The binder covers a patch of loops and short helical stretches on a protein-tyrosine-phosphatase from Pseudomonadota. This surface mixes exposed aromatic rings and a proline with acidic and basic side chains. The binder, an 87-residue miniprotein, lays its first helix across the patch and adds charged contacts from its second. All structures and binding outcomes described here are computed predictions, and none has been measured experimentally.

Target sequence: MKILFVCTGNICRSPTAEAVARNKAKLLGLSDKFVFDSAGTEDYHLNDRPDPRSIETASKYGVSFDGIKARQINEKDFEKFDLIIAMDKSHQSHLLKIAQNQMQKNKVKLFLEFFKEKNSWNDEIIDPYYKTLDSFDEVFKLISSAVDNFFNKFSSTTN

Starting binder: MKKLTKKQKAKAKYLLGWLEVAREKDFDSEEEKLKYAAEFFKEIYEKGKIDFDPDSLEYIAVAAMYKLKQGDREEFEELYEKLKEAL

Backbone model:
Amino acid sequence: MKILFVCTGNICRSPTAEAVARNKAKLLGLSDKFVFDSAGTEDYHLNDRPDPRSIETASKYGVSFDGIKARQINEKDFEKFDLIIAMDKSHQSHLLKIAQNQMQKNKVKLFLEFFKEKNSWNDEIIDPYYKTLDSFDEVFKLISSAVDNFFNKFSSTTN
Amino acid sequence: MKKLTKKQKAKAKYLLGWLEVAREKDFDSEEEKLKYAAEFFKEIYEKGKIDFDPDSLEYIAVAAMYKLKQGDREEFEELYEKLKEAL
Repeated sequence: MKILFVCTGNICRSPTAEAVARNKAKLLGLSDKFVFDSAGTEDYHLNDRPDPRSIETASKYGVSFDGIKARQINEKDFEKFDLIIAMDKSHQSHLLKIAQNQMQKNKVKLFLEFFKEKNSWNDEIIDPYYKTLDSFDEVFKLISSAVDNFFNKFSSTTN
Repeated sequence: MKKLTKKQKAKAKYLLGWLEVAREKDFDSEEEKLKYAAEFFKEIYEKGKIDFDPDSLEYIAVAAMYKLKQGDREEFEELYEKLKEAL
């Protein structure tokens, strides 16, 4: 299963989701069943490393961003990936606008709806970009919890 | 007051992120601090991302990291706050 995470700049939310999901799949012995990647809707940070605040936050939990560089989503991604995961509703709207047909639109999912049961309070991952380091920790924990929930549901039932 | 494009603001905030980690991090040694500063300069200079306008947010971020490298904590804090207030 090939999964692409998408946010605006591909330096905070989507690379965190990629790194967390890849690390969890490795810990569960599922690396051969998943391909994770991330991209941005914009070209603001092409080839930048993930935001240093995200890297520092993730290191506290033993999660590495090694090899992750910011890139912009392109039309080949809609062909290559089985799922394209929007980190918030603005990303979802953007992805639906650039999808070329209904098959591609069907690949677009909202992160918290897909990885965690939807709740009435929050179905988006907030952008920590203009906020404090505490916001980066909160975003990391939310992404990690949702990824854990996803793997607990599928890994326990498929074997 | 400067009029920033979305791209300029995003880049400046990315550079602020480097300074915020440097500001909060308890470096184990002078060598670790110099290595962090070197990685910052490498990231910026190799990609041709520096605006040499002294009033640019990119220039302020580079100057701040240079002051941190030199051990000029007071000047680092002044430049850090200048960048933060502009964003």

Each mutant is made from the parent sequence, meaning the best binder so far, and is compared with it.

## Mutant 1: positions 14, 18 and 47

Changing tyrosine 14 to tryptophan, tryptophan 18 to lysine and lysine 47 to serine has a negative predicted effect, so the parent sequence stays. In the parent, Tyr14 lies against target His45 and Asp48, Trp18 covers target Pro52, and Lys47 forms a salt bridge with target Asp48. The mutant cannot be placed reliably on the target, and disturbing any of these contacts could be responsible.

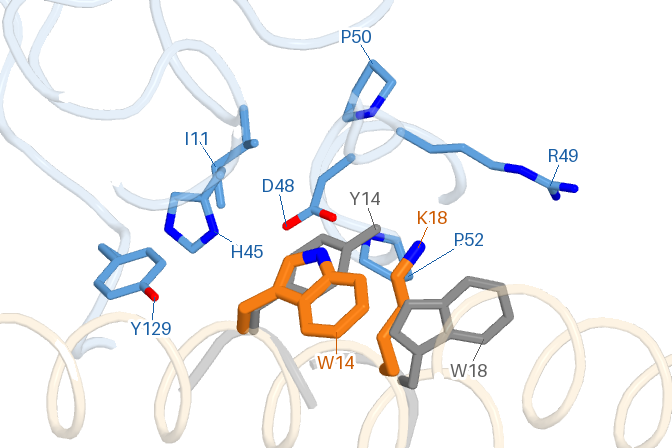
Tyrosine 14 to tryptophan and tryptophan 18 to lysine, overlaid on the parent pose near target His45, Asp48 and Pro52, with old side chains gray, new ones orange and target residues blue. Throughout, dashed lines are the polar contacts of just the one model drawn; the text goes by what most predictions agree on, which may be fewer bonds.

## Mutant 2: positions 6 and 20

Lysine 6 to arginine with glutamate 20 to aspartate leaves predicted binding about the same, and neither is kept. Binder Asp20 gains a salt bridge with target Arg53, while Arg6 loses most of the lysine's contact with target Tyr44. The two effects may cancel.

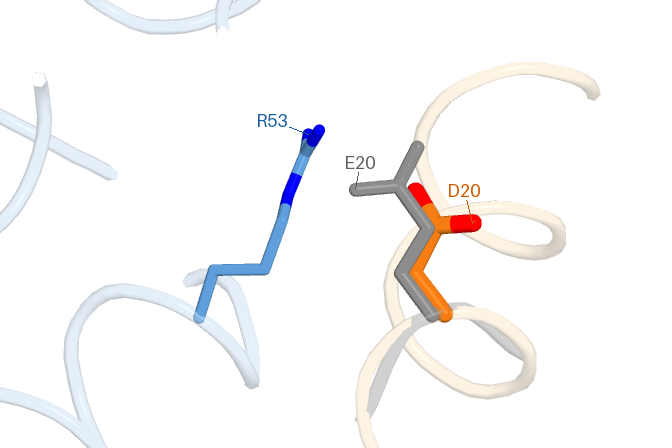
Glutamate 20 to aspartate beside target Arg53.

## Mutant 3: positions 10, 13 and 18

With alanine 10 to leucine, lysine 13 to isoleucine and tryptophan 18 to aspartate, the mutant is predicted to bind more weakly and is discarded. The parent's Ala10 rests on target Tyr44, and its Lys13 on target Tyr129 and Tyr130. No dependable pose emerges, but leucine may crowd the interface, and aspartate seems a poor replacement for an aromatic ring over target Pro52.

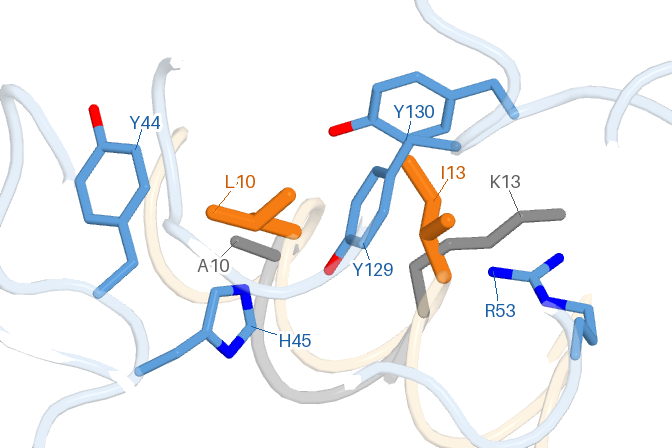
Lysine 13 to isoleucine and alanine 10 to leucine, overlaid on the parent pose near target Tyr44, Tyr129 and Tyr130.

## Mutant 4: positions 10 and 39

For alanine 10 to glycine with glutamate 39 to lysine, the predicted effect is negative, and the parent stands. Glycine removes the methyl group that meets target Tyr44 and tends to destabilize helices. Lysine puts a like charge where binder Glu39 pairs with target Arg49. Either could matter, since the mutant's placement is uncertain.

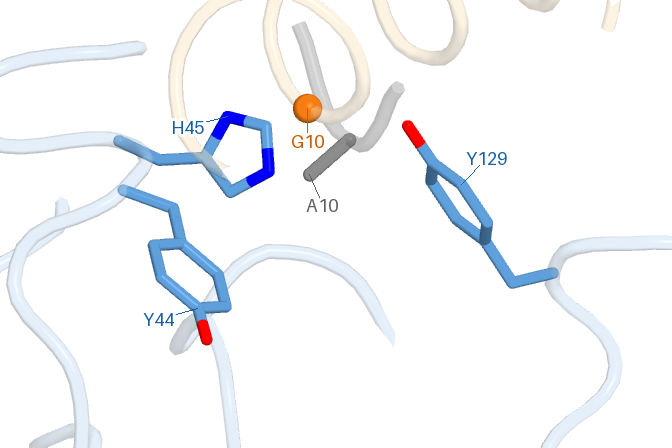
Alanine 10 to glycine near target Tyr44, His45 and Tyr129.

## Mutant 5: positions 7, 9 and 43

Lysine 7 to alanine, lysine 9 to arginine and glutamate 43 to serine are together predicted to be neutral and are not adopted. Binder Ala7 still touches target Tyr44, although the salt bridge to target Asp43 is gone. Binder Ser43 gives up contact with target Arg49 but removes a negative charge near target Asp48. The lost contacts appear dispensable, or are offset by reduced repulsion.

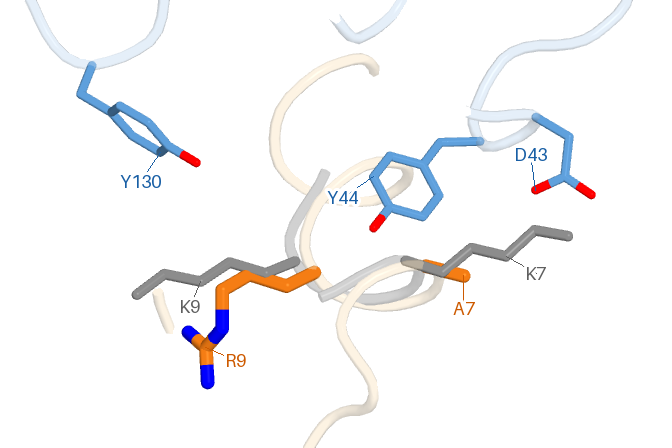
Lysine 7 to alanine and lysine 9 to arginine, with target Asp43, Tyr44 and Tyr130.

## Mutant 6: positions 9, 10 and 49

A mutant combining lysine 9 to arginine, alanine 10 to aspartate and lysine 49 to glutamate is predicted to bind more weakly and is dropped. It has no trustworthy pose. Because the parent's Lys9 and Lys49 only graze the target, suspicion falls on Asp10, which would press a charge against the ring of target Tyr44.

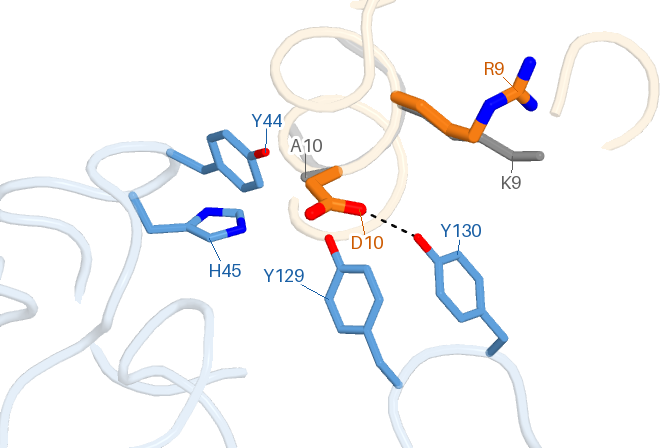
Alanine 10 to aspartate and lysine 9 to arginine near target Tyr44, His45 and Tyr130.

## Mutant 7: positions 10 and 47

Alanine 10 to leucine with lysine 47 to threonine has a negative predicted effect, leaving the parent in place. The binding geometry is unresolved. Leucine may be too bulky beside target Tyr44, while threonine cannot maintain the salt bridge to target Asp48.

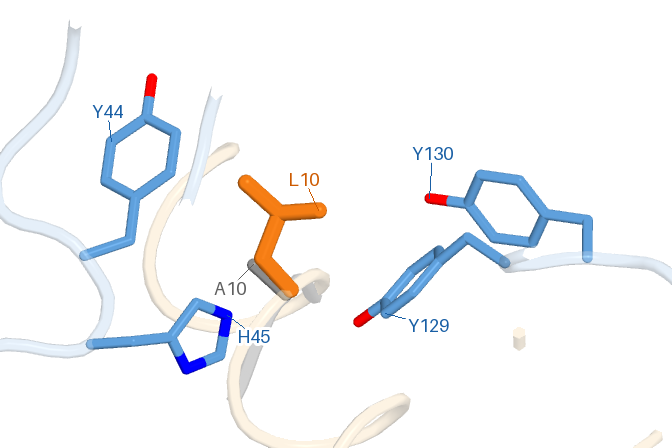
Alanine 10 to leucine among target Tyr44, His45, Tyr129 and Tyr130.

## Mutant 8: positions 16 and 20

With leucine 16 to phenylalanine and glutamate 20 to threonine, the mutant is predicted to bind more tightly and becomes the parent sequence. Binder Thr20 settles against target Arg53, which the glutamate hardly reaches. Phe16 brushes target Arg53 and Tyr129, where leucine makes no lasting contact. Binder Glu24 also gains contact with target Thr132 and a hydrogen bond to the backbone of target Leu133, although Lys13 leaves target Tyr130. The helix may sit better overall, but the two mutations cannot be credited separately.

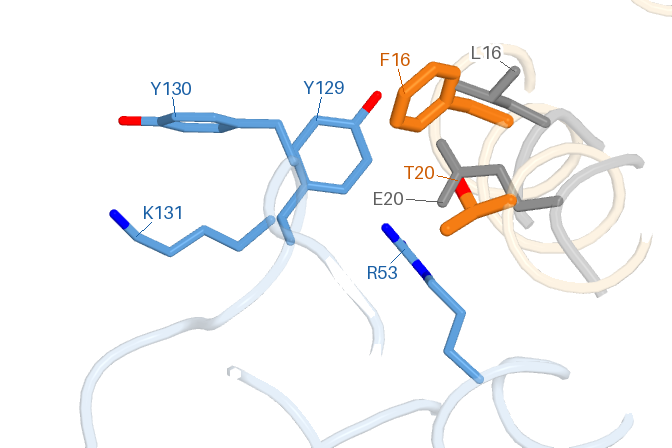
Glutamate 20 to threonine and leucine 16 to phenylalanine near target Arg53 and Tyr129.

## Mutant 9: positions 20 and 21

The predicted effect of threonine 20 to glutamate with valine 21 to isoleucine is negative, and neither is retained. The parent's Val21 nestles among target Pro52, Arg53 and Glu56, where an extra carbon may not fit. With no reliable pose, the loss of the binder's Thr20 packing is an equally plausible cause.

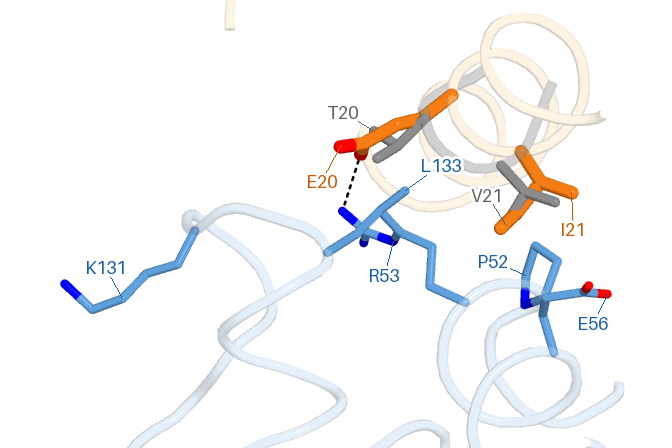
Valine 21 to isoleucine and threonine 20 to glutamate beside target Pro52, Arg53 and Glu56.

## Mutant 10: positions 47 and 87

Lysine 47 to arginine with leucine 87 to glutamine makes little predicted difference, so the parent is unchanged. Arginine preserves the salt bridge to target Asp48, suggesting that either positive side chain serves. Binder Gln87 meets target Tyr130, while Tyr14 loses its hydrogen bond to the backbone of target Arg49.

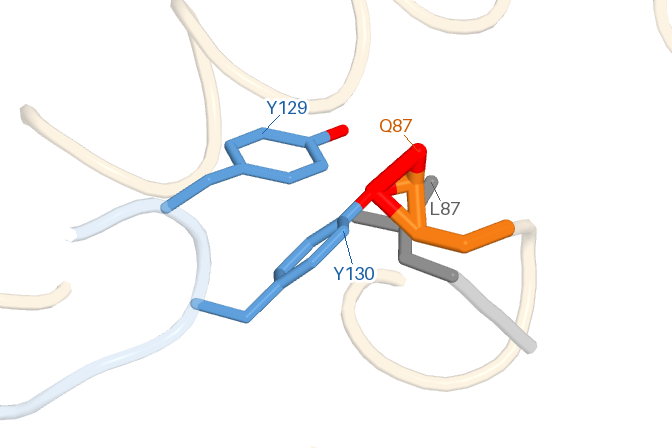
Leucine 87 to glutamine near target Tyr129 and Tyr130.

## Mutant 11: positions 21 and 39

Carrying valine 21 to isoleucine and glutamate 39 to arginine, this mutant is predicted to bind much more weakly and is rejected. Its position on the target is uncertain. A second setback with Ile21 supports the idea of a tight fit there, but binder Arg39 may also repel target Arg49.

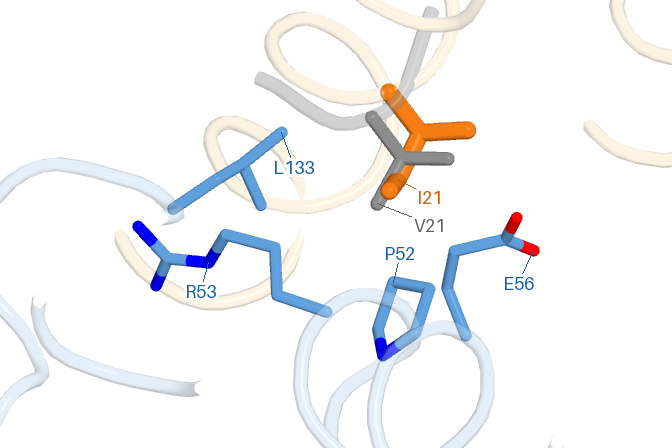
Valine 21 to isoleucine among target Pro52, Arg53, Glu56 and Leu133.

## Mutant 12: positions 10 and 47

Alanine 10 to tryptophan with lysine 47 to methionine weakens predicted binding, and both are set aside. No convincing complex forms in the prediction. The large indole probably lacks room beside target Tyr44, and methionine, though similar to lysine in shape, offers no charge to target Asp48.

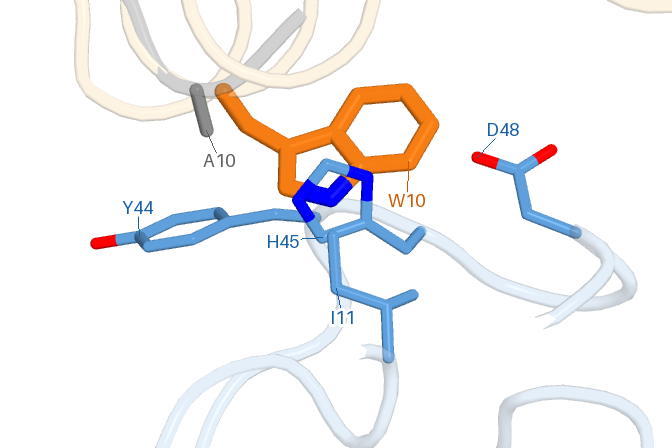
Alanine 10 to tryptophan, overlaid on the parent pose near target Ile11, Tyr44, His45 and Asp48.

## Mutant 13: positions 13, 50 and 79

Lysine 13 to asparagine, isoleucine 50 to glutamine and leucine 79 to asparagine give a mutant predicted to bind much more tightly. All three enter the parent sequence. Whereas binder Lys13 simply leans on target Tyr129, Asn13 hydrogen bonds to target Arg53 through both its side chain and its backbone. It also contacts target Tyr129 and Tyr130 and hydrogen bonds to the latter's backbone. A short, neutral amide plausibly suits the neighborhood of an arginine better than lysine does. Binder positions 50 and 79 have no persistent target contact before or after, so Asn13 is the likeliest contributor, though it is not tested alone.

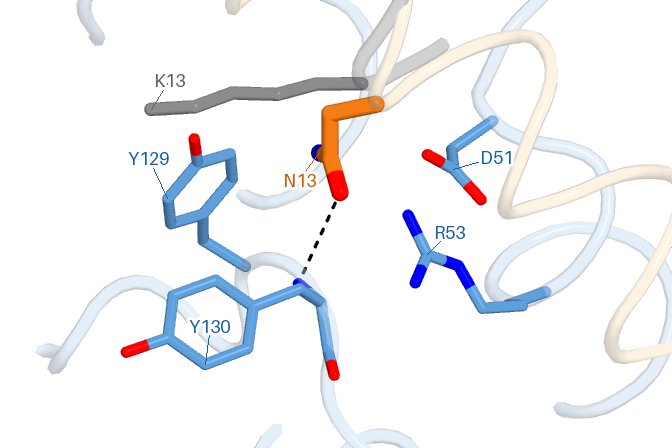
Lysine 13 to asparagine with target Asp51, Arg53, Tyr129 and Tyr130.

## Mutant 14: positions 14 and 47

For tyrosine 14 to histidine with lysine 47 to asparagine, the predicted effect is strongly negative, and the parent is kept. Binder Tyr14 reaches target Ile11, His45, Asp48, Asp51 and Pro52 and hydrogen bonds to the backbone of target Arg49. Histidine keeps only the His45 and Asp48 contacts. Binder Asn47 loses the salt bridge to target Asp48, and Asn13 and Phe16 lose interactions with target Tyr130. Reduced packing and lost charge pairing may compound each other.

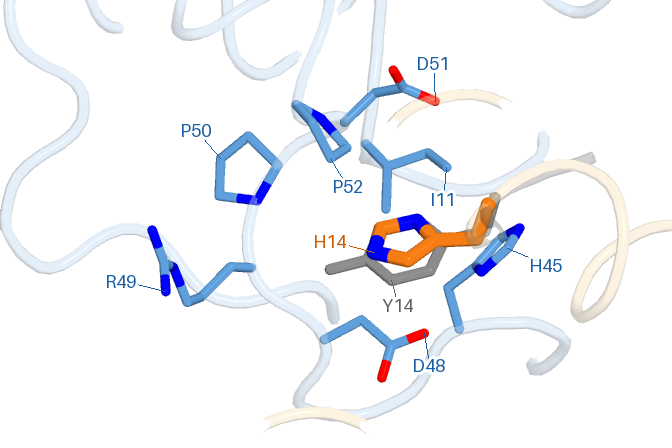
Tyrosine 14 to histidine near target His45, Asp48, Arg49 and Asp51.

## Mutant 15: positions 14 and 57

Tyrosine 14 to leucine with leucine 57 to proline has a positive predicted effect, and both pass into the parent sequence. Binder Leu14 holds on to target His45, Asp48 and Asp51, and the backbone of binder Ala10 gains a hydrogen bond to target His45. The tyrosine's hydrogen bond and the same interactions with target Tyr130 disappear as in mutant 14, so these seem inessential. Leucine may let the helix settle differently, while Pro57, in the binder's third helix and without steady target contact, could act indirectly.

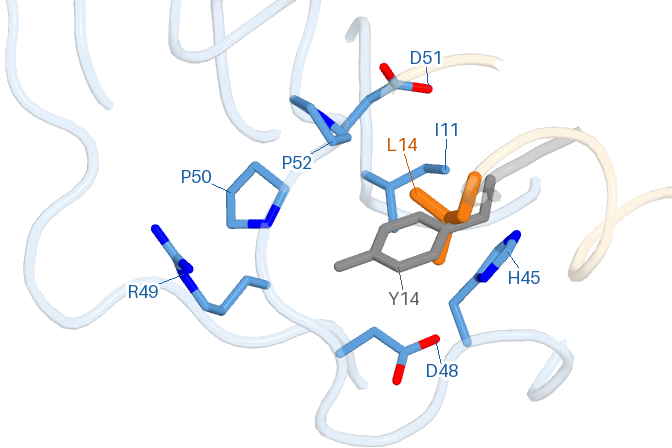
Tyrosine 14 to leucine near target His45, Asp48, Arg49 and Asp51.

## Mutant 16: positions 14, 35 and 68

Leucine 14 to tyrosine, lysine 35 to glutamate and leucine 68 to alanine leave predicted binding essentially unchanged and are not carried forward. Binder Tyr14 recovers its wider contacts, and Lys7 and Glu39 form salt bridges with target Asp43 and Arg49, respectively. Binder positions 35 and 68 stay off the interface. The added contacts bring no predicted gain, so contacts alone do not explain this result.

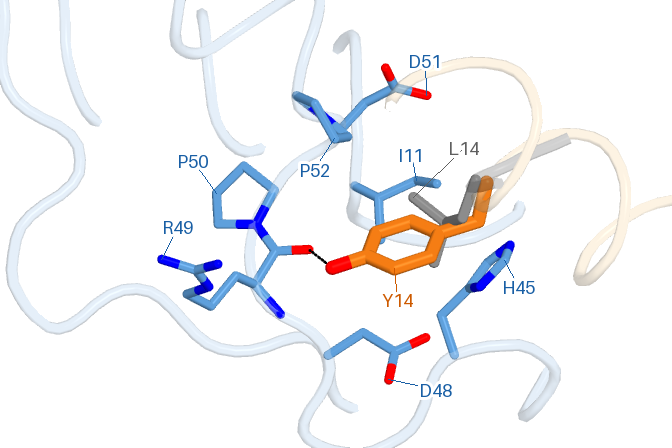
Leucine 14 to tyrosine near target Ile11, His45, Asp48 and Pro52.

## What the target favors

The best design is mutant 15, which has a confidently modelled interface and is predicted to bind much more tightly than the starting binder. It carries the new residues Asn13, Leu14, Phe16, Thr20, Gln50, Pro57 and Asn79.

Final binder: MKKLTKKQKAKANLLFGWLTVAREKDFDSEEEKLKYAAEFFKEIYEKGKQDFDPDSPEYIAVAAMYKLKQGDREEFEENYEKLKEAL

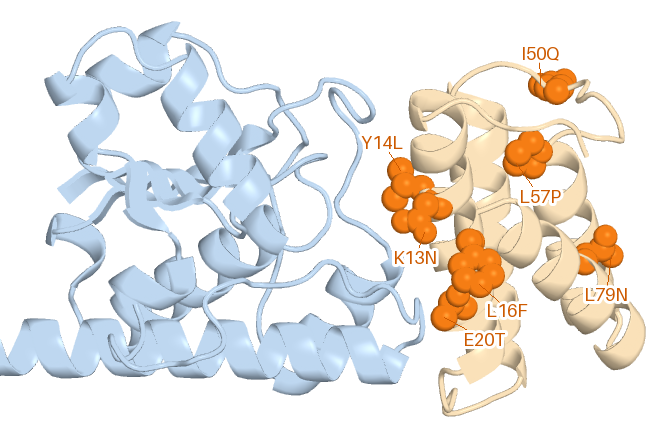
The final complex, with the target pale blue, the binder pale orange and side chains that differ from the start as orange spheres.

The predictions favor a first helix that engages target Arg53 with neutral side chains: a hydrogen-bonding asparagine at binder position 13 and compact residues at 20 and 21, accompanied by Phe16, which ends up against target Lys131. Alanine suits position 10, against target Tyr44 and His45, and either leucine or tyrosine suits position 14. Binder Trp18 covers target Pro52, Glu24 meets the backbone of target Leu133, and positive residues at 25 and 47 pair with target Glu56 and Asp48.

The predictions disfavor replacing the binder's Ala10, enlarging Val21, putting histidine or tryptophan at 14, charging position 18, making 39 positive or removing the positive charge at 47. Each of these changes appears only alongside other mutations, so the most persuasive warnings are those that recur most often, at positions 10 and 47.